Target, a WXG100 family type VII secretion protein from Actinomyces (possibly one domain of it): MSENPPPADSKDGKSDDGKVDNKKLIAINNILSTARTSQTNLRGWSPASGGSVETLKSGLDGIWDSPVAETLSAKMTAAVNSVDSDSGVMATIINDLGSAASQQELDPGKKVDPNEHSTEANWKIF
Starting binder, a 65-residue minibinder: MSLSDSVSPESRRLARDELRRLEDLGRDWDRLRRRHPIPRDIFRAIRDLYRQLYDFVSRMVRAFD

In silico complex, binder last:
């Protein structure tokens, strides 16, 4: 039993000319770049080279002697640590966005056929 | 279309929870500064740091929305 019909054709017109940018990947990379810039700015803002957290903590400790000021200082320090620590929100999101970008580069790739990957080809970029 | 499918549910929850904590902190800060004089340099540093944190987290919440 043979099922082989012929390959009548010849040539697939496989052409990169029909491909466009993966705009979903561009959108991920734009947000990732913003997040990394924010991380760098937060860590390098303080003129004391100890970071913005250390400047704030020192300033608050020298000014207020009240339970409200102590509570605010603790909450502000916790918020900075929650955002800026190695296991904090910023690092976790940056790692997730980096993984999402890598996945898009692997499949469907940096350039896509807009008929096969219309979502990625038409993704809104801010 | 949002990036919600491109990040983990934990990242989405972390961003929303952090935004809520920052909004609470901003309300606490506003109450405190109305009742206690704060040197201008310290006020600006706190405001600038809060703004950096809030801008980052709110951008992430919006991107994952």

The site on the target is mostly helical and mostly greasy. I28, I31, L56, L60, I63, V68, L72, V80, V83, V89 and I93 supply much of its surface, and W45, W64 and W123 add broad aromatic faces. Polar and charged groups are scattered among them, notably K24, K75, S82 and D96.

The starting binder met this surface with a loop at its N-terminus and two helices. Its L3 touched the target's I28, I31 and W123, while S8 and S11 hydrogen-bonded to D96. On the first helix, E18 and R21 reached S82, D28 formed a salt bridge with K75, and W29 and L32 covered L72. On the second, I42, I46, L49, L53, F56, M60 and F64 formed a long hydrophobic stripe.

The structures and the verdicts on binding here all come from computation, and no experiment stands behind them. Each step changed the running best, which was replaced only when a variant was predicted to bind better.

The first step was E to L at position 18, in the first helix. It was through this substitution that the binder was modified, and its predicted affinity for the target fell. E18 had hydrogen-bonded to the target's S82 and rested against V83 and V89; L18 only grazed S82 and V89. Leucine cannot make a side-chain hydrogen bond, which probably explains part of the loss. Contacts also shifted elsewhere, with M60 losing I31. E18 stayed.

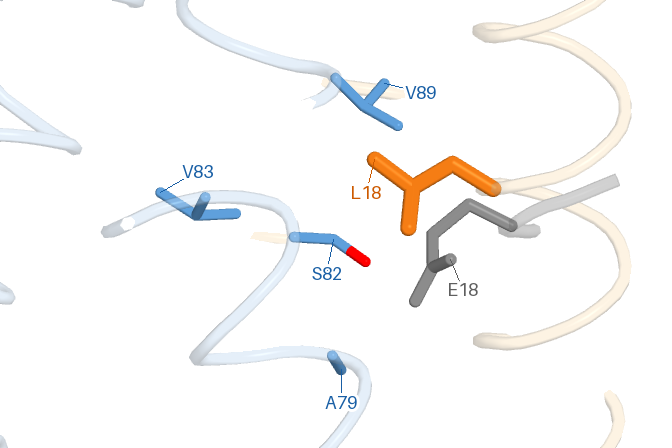
Close-up of E to L at position 18, with the old side chain in gray, the new one in orange and the target's A79, S82, V83 and V89 in blue. In every panel, a dashed line is a polar contact in that particular model; some don't hold up in repeat predictions, and the text doesn't count them.

The next step was H to F at position 36, in the loop between the helices. Where this substitution was made, the binder's predicted affinity slipped. H36 had lightly touched the target's W64, and F36 pressed against it more fully. A larger contact between two aromatic rings might be expected to help, so the contacts do not explain this result. H36 was kept.

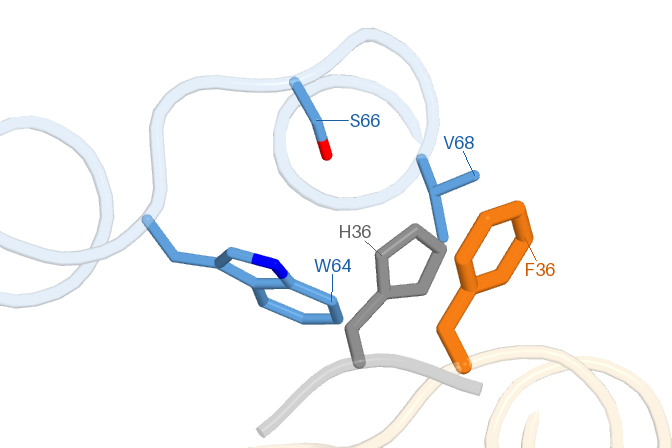
Close-up of H to F at position 36, with the target's W64, S66 and V68.

Two substitutions came together in the following step: I to R at position 38, in the same loop, and Q to Y at position 52, in the second helix. The double variant showed far poorer predicted binding. I38 had sat against the target's W64, and Q52 had skimmed N41, L42 and W45. The model could not place the variant reliably, so there are no new contacts to read. Putting a charge where a hydrophobic side chain had met W64 may have hurt, but the pair was not separated. Neither change was carried forward.

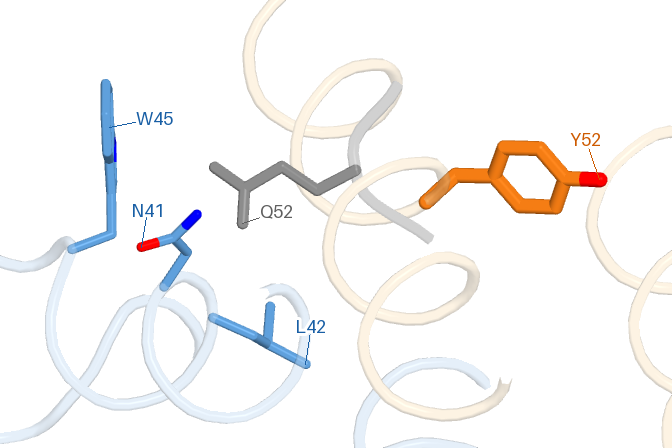
Close-up of Q to Y at position 52, with the variant laid onto the earlier design's pose, beside the target's N41, L42 and W45.

Next came R to A at position 59, late in the second helix. It was through this substitution that the binder was modified, and its predicted affinity held about steady. R59 had rested on the target's T34, while A59 was too short to keep any lasting contact. That contact was probably worth little. With no gain predicted, the running best kept R59.

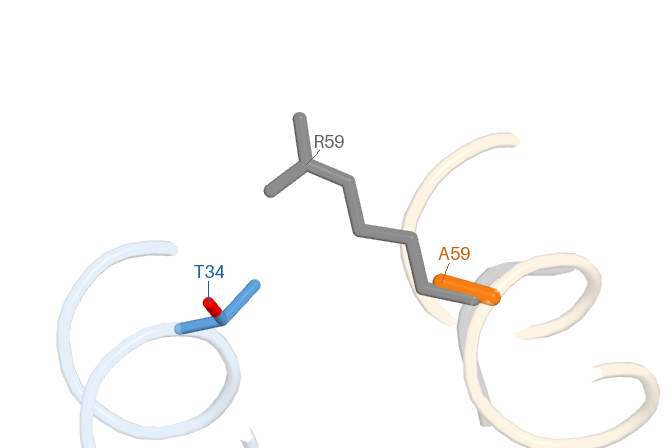
Close-up of R to A at position 59, with the target's T34.

The step after that was L to M at position 3, in the N-terminal loop. Where this substitution was made, the binder's predicted affinity slipped. L3 had touched the target's I28, I31 and W123, and M3 touched the same three residues. Both side chains are hydrophobic, and the listed contacts give no reason for the drop. L3 remained.

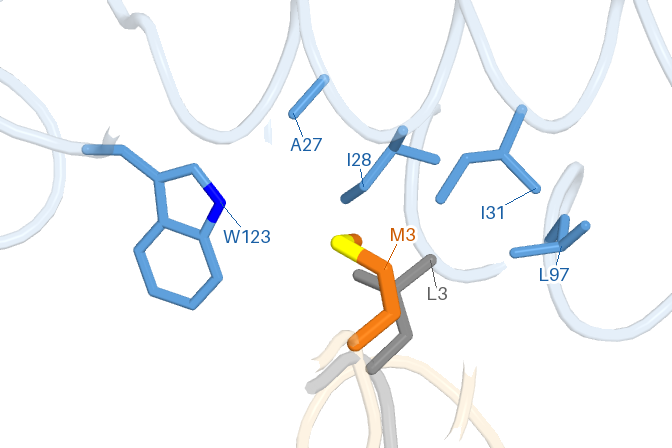
Close-up of L to M at position 3, with the target's A27, I28, I31, L97 and W123.

Another pair followed: S to N at position 6, in the N-terminal loop, and E to Q at position 18. The double variant showed poorer predicted binding. N6 settled on the target's A100, where S6 had made only passing contacts. Q18 kept the hydrogen bond to S82 and the contact with V83 but lost V89. Glutamine is close to glutamate in size but carries no charge, so the lost charge may matter, though the fall cannot be assigned to either position. Both original residues stayed.

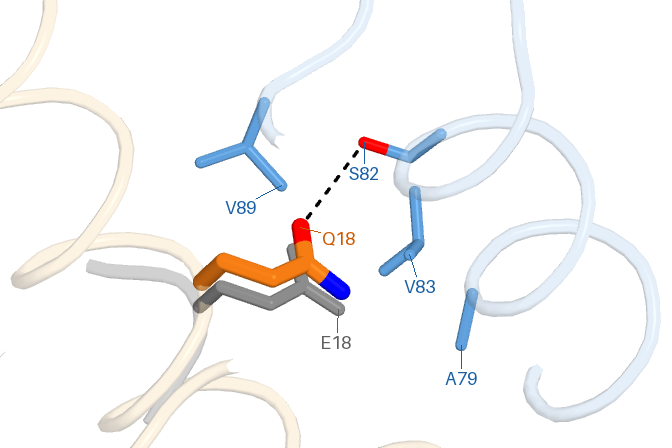
Close-up of E to Q at position 18, with the target's A79, S82, V83 and V89.

Then Q to P at position 52 and D to T at position 55 were made together, both in the second helix. It was through this pair that the binder was modified, and its predicted affinity rose. Q52 had only brushed the target's N41, L42 and W45, whereas P52 sat firmly against L42. Position 55 had no lasting target contact before or after. Proline's hydrophobic ring suits L42, a likely contribution, but the two substitutions were not tested apart. Elsewhere, L14 gained V89 and I42 gained W64, while E18 lost V83. P52 and T55 both entered the running best.

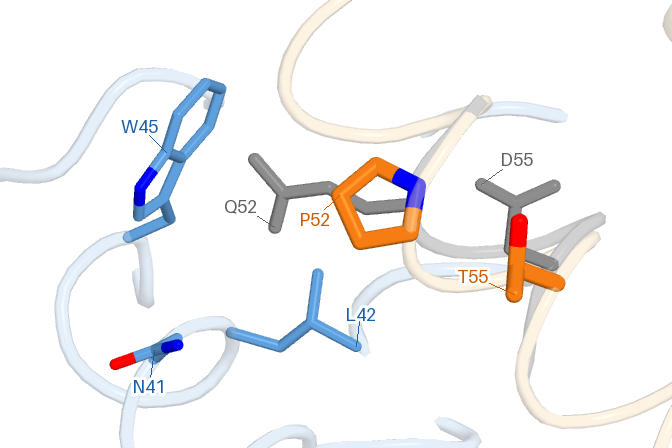
Close-up of Q to P at position 52 and D to T at position 55, with the target's N41, L42 and W45.

The neighboring position came next, with L to F at position 53. Where this substitution was made, the binder's predicted affinity climbed. L53 had touched the target's A79 and V83; F53 covered L42, A79, S82, V83 and M90. The likely reason is size, since the larger aromatic side chain reached more of this largely hydrophobic patch. I42 gave up its contact with W64, which evidently did not cancel the predicted gain. F53 was carried forward.

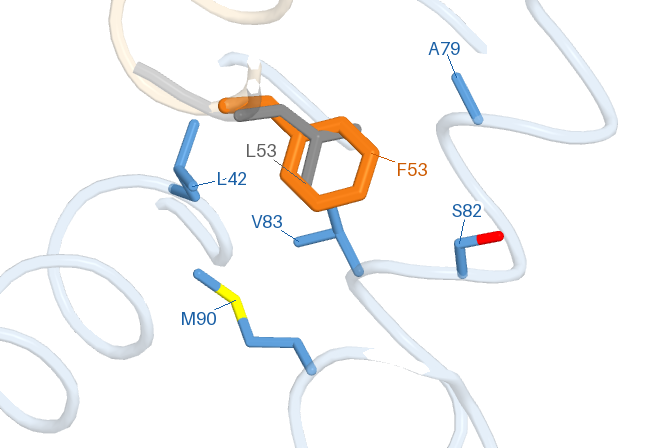
Close-up of L to F at position 53, with the target's L42, A79, S82, V83 and M90.

Two more second-helix substitutions were then combined, A to G at position 45 and L to P at position 49. The double variant showed far poorer predicted binding. A45 had leaned on the target's L56, but G45 only grazed W45 and L56. L49 had covered M76 and V80, and P49 met W45 instead. Glycine and proline both tend to weaken helices, so damage to the helix is a plausible cause, with the share of each unknown. A45 and L49 were retained.

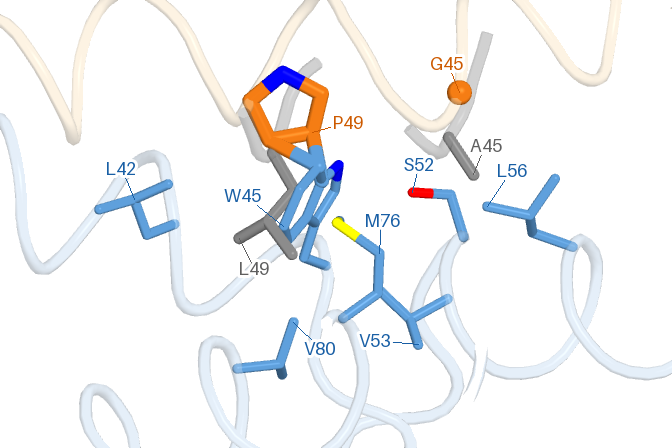
Close-up of A to G at position 45 and L to P at position 49, with the target's L42, W45, S52, V53, L56, M76 and V80.

Position 52 was changed again, this time from P to I. It was through this substitution that the binder was modified, and its predicted affinity fell. P52 had touched the target's L42, and I52 touched both L42 and S38. The local contact therefore grew, but V7 lost L97 and A45 lost L56. Those distant losses may account for the drop, though the contacts do not show why isoleucine would cause them. P52 stayed.

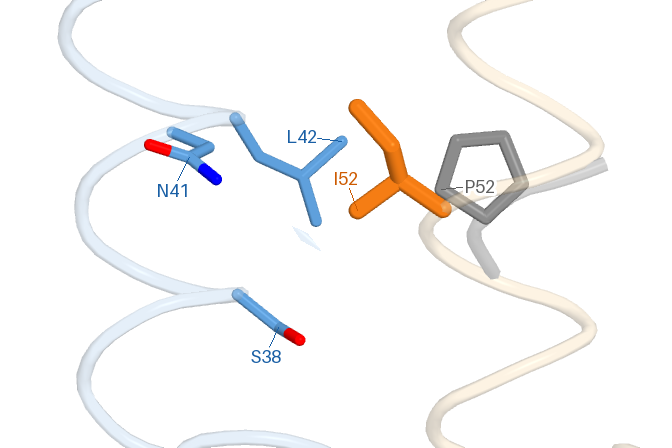
Close-up of P to I at position 52, with the target's S38, N41 and L42.

The next step was A to I at position 63, near the end of the second helix. Where this substitution was made, the binder's predicted affinity climbed. A63 had barely reached the target's I31, while I63 rested squarely on it. A larger hydrophobic side chain beside another isoleucine probably buried more greasy surface. L32 also picked up A69. I63 joined the running best.

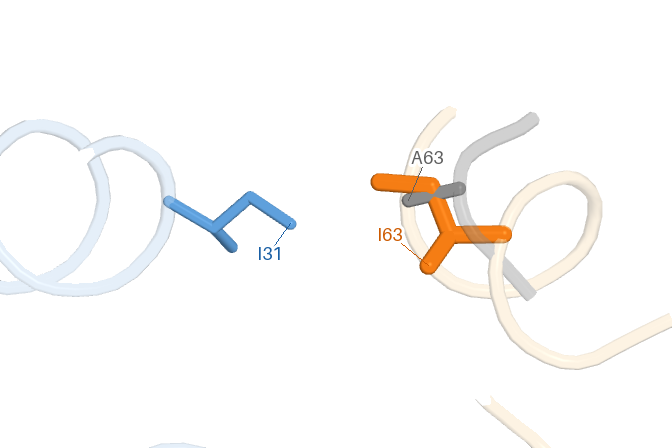
Close-up of A to I at position 63, with the target's I31.

R to A at position 59 was then made in this newer background. The R59A variant showed about unchanged predicted binding. R59 had only skimmed the target's I31 and T34, and A59 had no lasting contact. In the N-terminal loop, D5 formed a salt bridge with K24, while A45 lost L56 and D48 lost W45. These scattered gains and losses may roughly have balanced. R59 was kept.

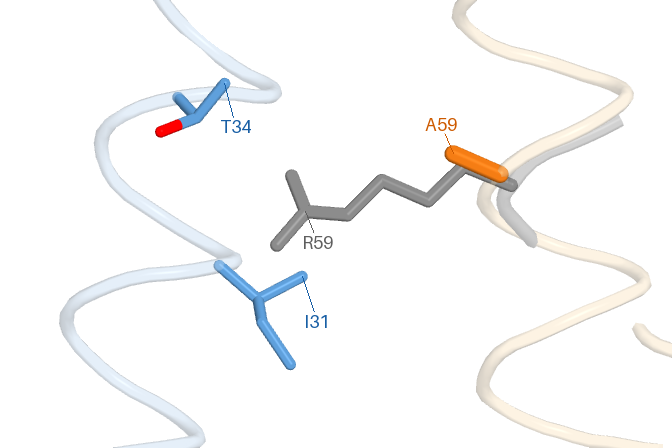
Close-up of R to A at position 59 in the newer background, with the target's I31 and T34.

The following step paired E to L at position 18 with I back to A at position 63. It was through these two substitutions that the binder was modified, and its predicted affinity fell. L18 kept contact with the target's V89 but lost the hydrogen bond to S82, and A63 only grazed I31. The binder also shifted in its pose, and L25 lost L72 and K75. A missing polar contact and a smaller hydrophobic one both fit the result, but this step does not divide the loss between them. E18 and I63 stayed.

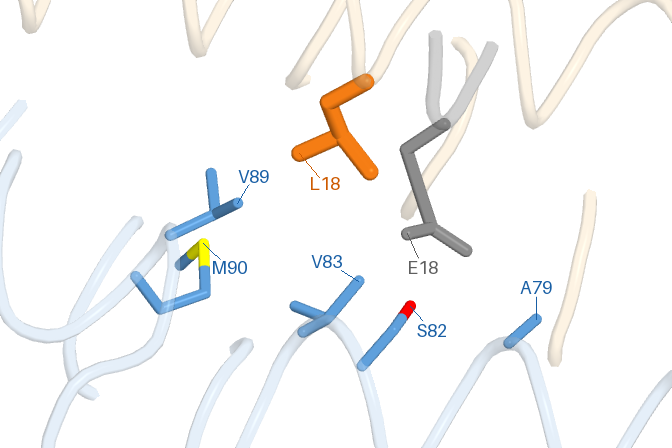
Close-up of E to L at position 18, with the target's A79, S82, V83, V89 and M90.

M to V at position 60, in the second helix, came next. Where this substitution was made, the binder's predicted affinity slipped a long way. M60 had bridged the target's I31 and I93; V60 kept only I93. Valine is shorter, which probably explains the lost reach. F56 and R59 moved onto I31, but M1 and L3 both lost W123, and L3 lost I28 as well. M60 was retained.

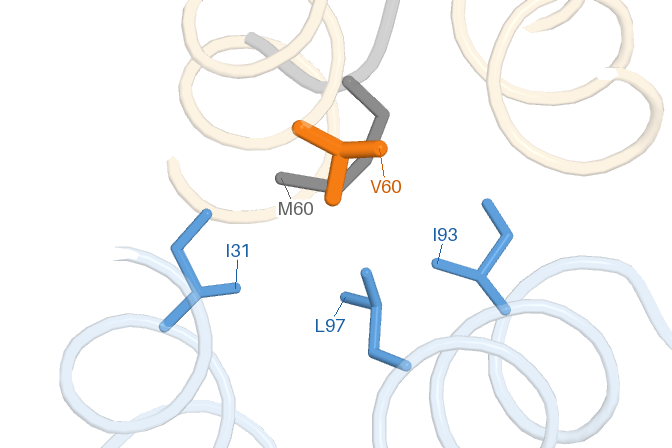
Close-up of M to V at position 60, with the target's I31, I93 and L97.

Two second-helix substitutions followed together, R to M at position 44 and F to Y at position 64. The double variant showed poorer predicted binding. R44 had merely brushed the target's W45, and M44 made no lasting contact. F64 had sat against I93, which Y64 only grazed. Tyrosine's added hydroxyl is polar and may suit hydrophobic I93 less well, but the pair leaves the cause open. F53 also lost V89. R44 and F64 remained.

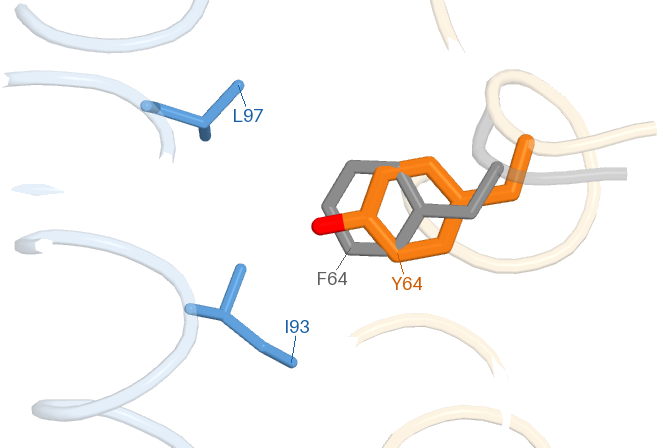
Close-up of F to Y at position 64, with the target's I93 and L97.

Another pair joined the two helices: E to Y at position 18 and L to D at position 49. It was through these substitutions that the binder was modified, and its predicted affinity fell steeply. E18 had hydrogen-bonded to the target's S82 and touched V89, while L49 had covered W45, M76 and V80. The model gave no trustworthy placement for the variant, so its contacts cannot be compared. Aspartate's charge is a poor match for L49's hydrophobic surroundings, a plausible but unisolated cause. E18 and L49 were kept.

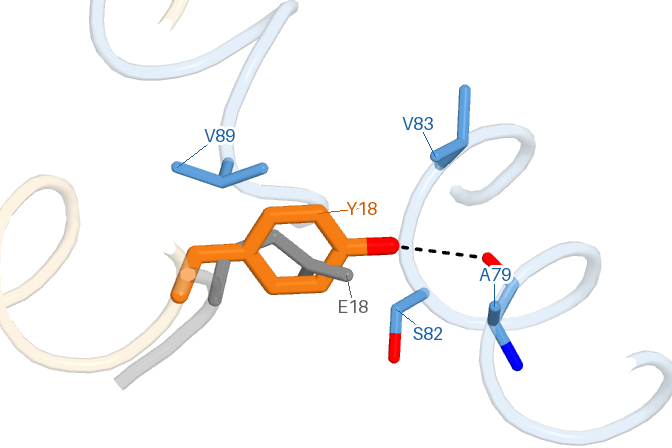
Close-up of E to Y at position 18, with the target's A79, S82, V83 and V89.

The last step was V to A at position 61, in the second helix. Where this substitution was made, the binder's predicted affinity was roughly preserved. Neither V61 nor A61 had a lasting contact with the target, which fits the small effect. Contacts shifted elsewhere, with F64 gaining L97 and F53 losing A79 and V89. V61 stayed.

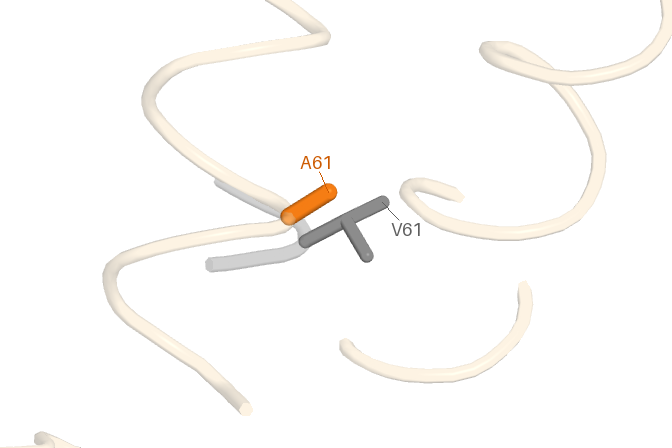
Close-up of V to A at position 61, where no target residue is close enough to be drawn.

The overall best was therefore the design with P52, F53, T55 and I63, predicted to bind far better than the starting binder.
Final binder: MSLSDSVSPESRRLARDELRRLEDLGRDWDRLRRRHPIPRDIFRAIRDLYRPFYTFVSRMVRIFD

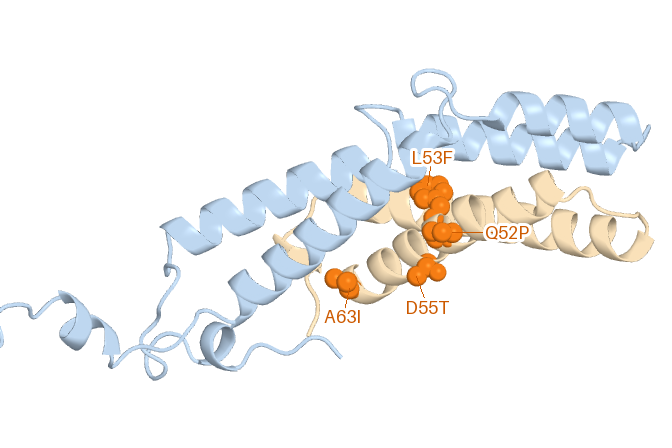
The whole final complex, with the target in pale blue, the binder in pale orange, and the side chains that differ from the start as orange spheres.

What the predictions favor for this target is a continuous hydrophobic stripe along the second helix, with polar contacts at a few fixed points. Position 53 favored a large aromatic side chain, where F covers L42, A79, V83, V89 and M90. Position 63 favored I over A against I31, and position 60 favored M, long enough to touch both I31 and I93. At position 52, P was favored over I; its advantage over Q was seen only alongside T55.

Position 18 favored E, which pairs a hydrogen bond to S82 with contact to V89. L did worse there on its own, and Q and Y appeared only in weaker pairs. In the loops, L3 was favored over M and H36 over F, although the contacts explain neither preference. The final model also keeps S8 and S11 on D96, and D28 on K75, polar partners that were never varied.

The predictions advise against assuming that more local contact means better binding, as F36 and I52 both showed. They also advise caution with a charge at positions 38 or 49, with G45 and P49 together, and with M44 and Y64 together, though none of these was tested alone. Positions 59 and 61 tolerated A with little predicted change, so they look like the freer places to vary.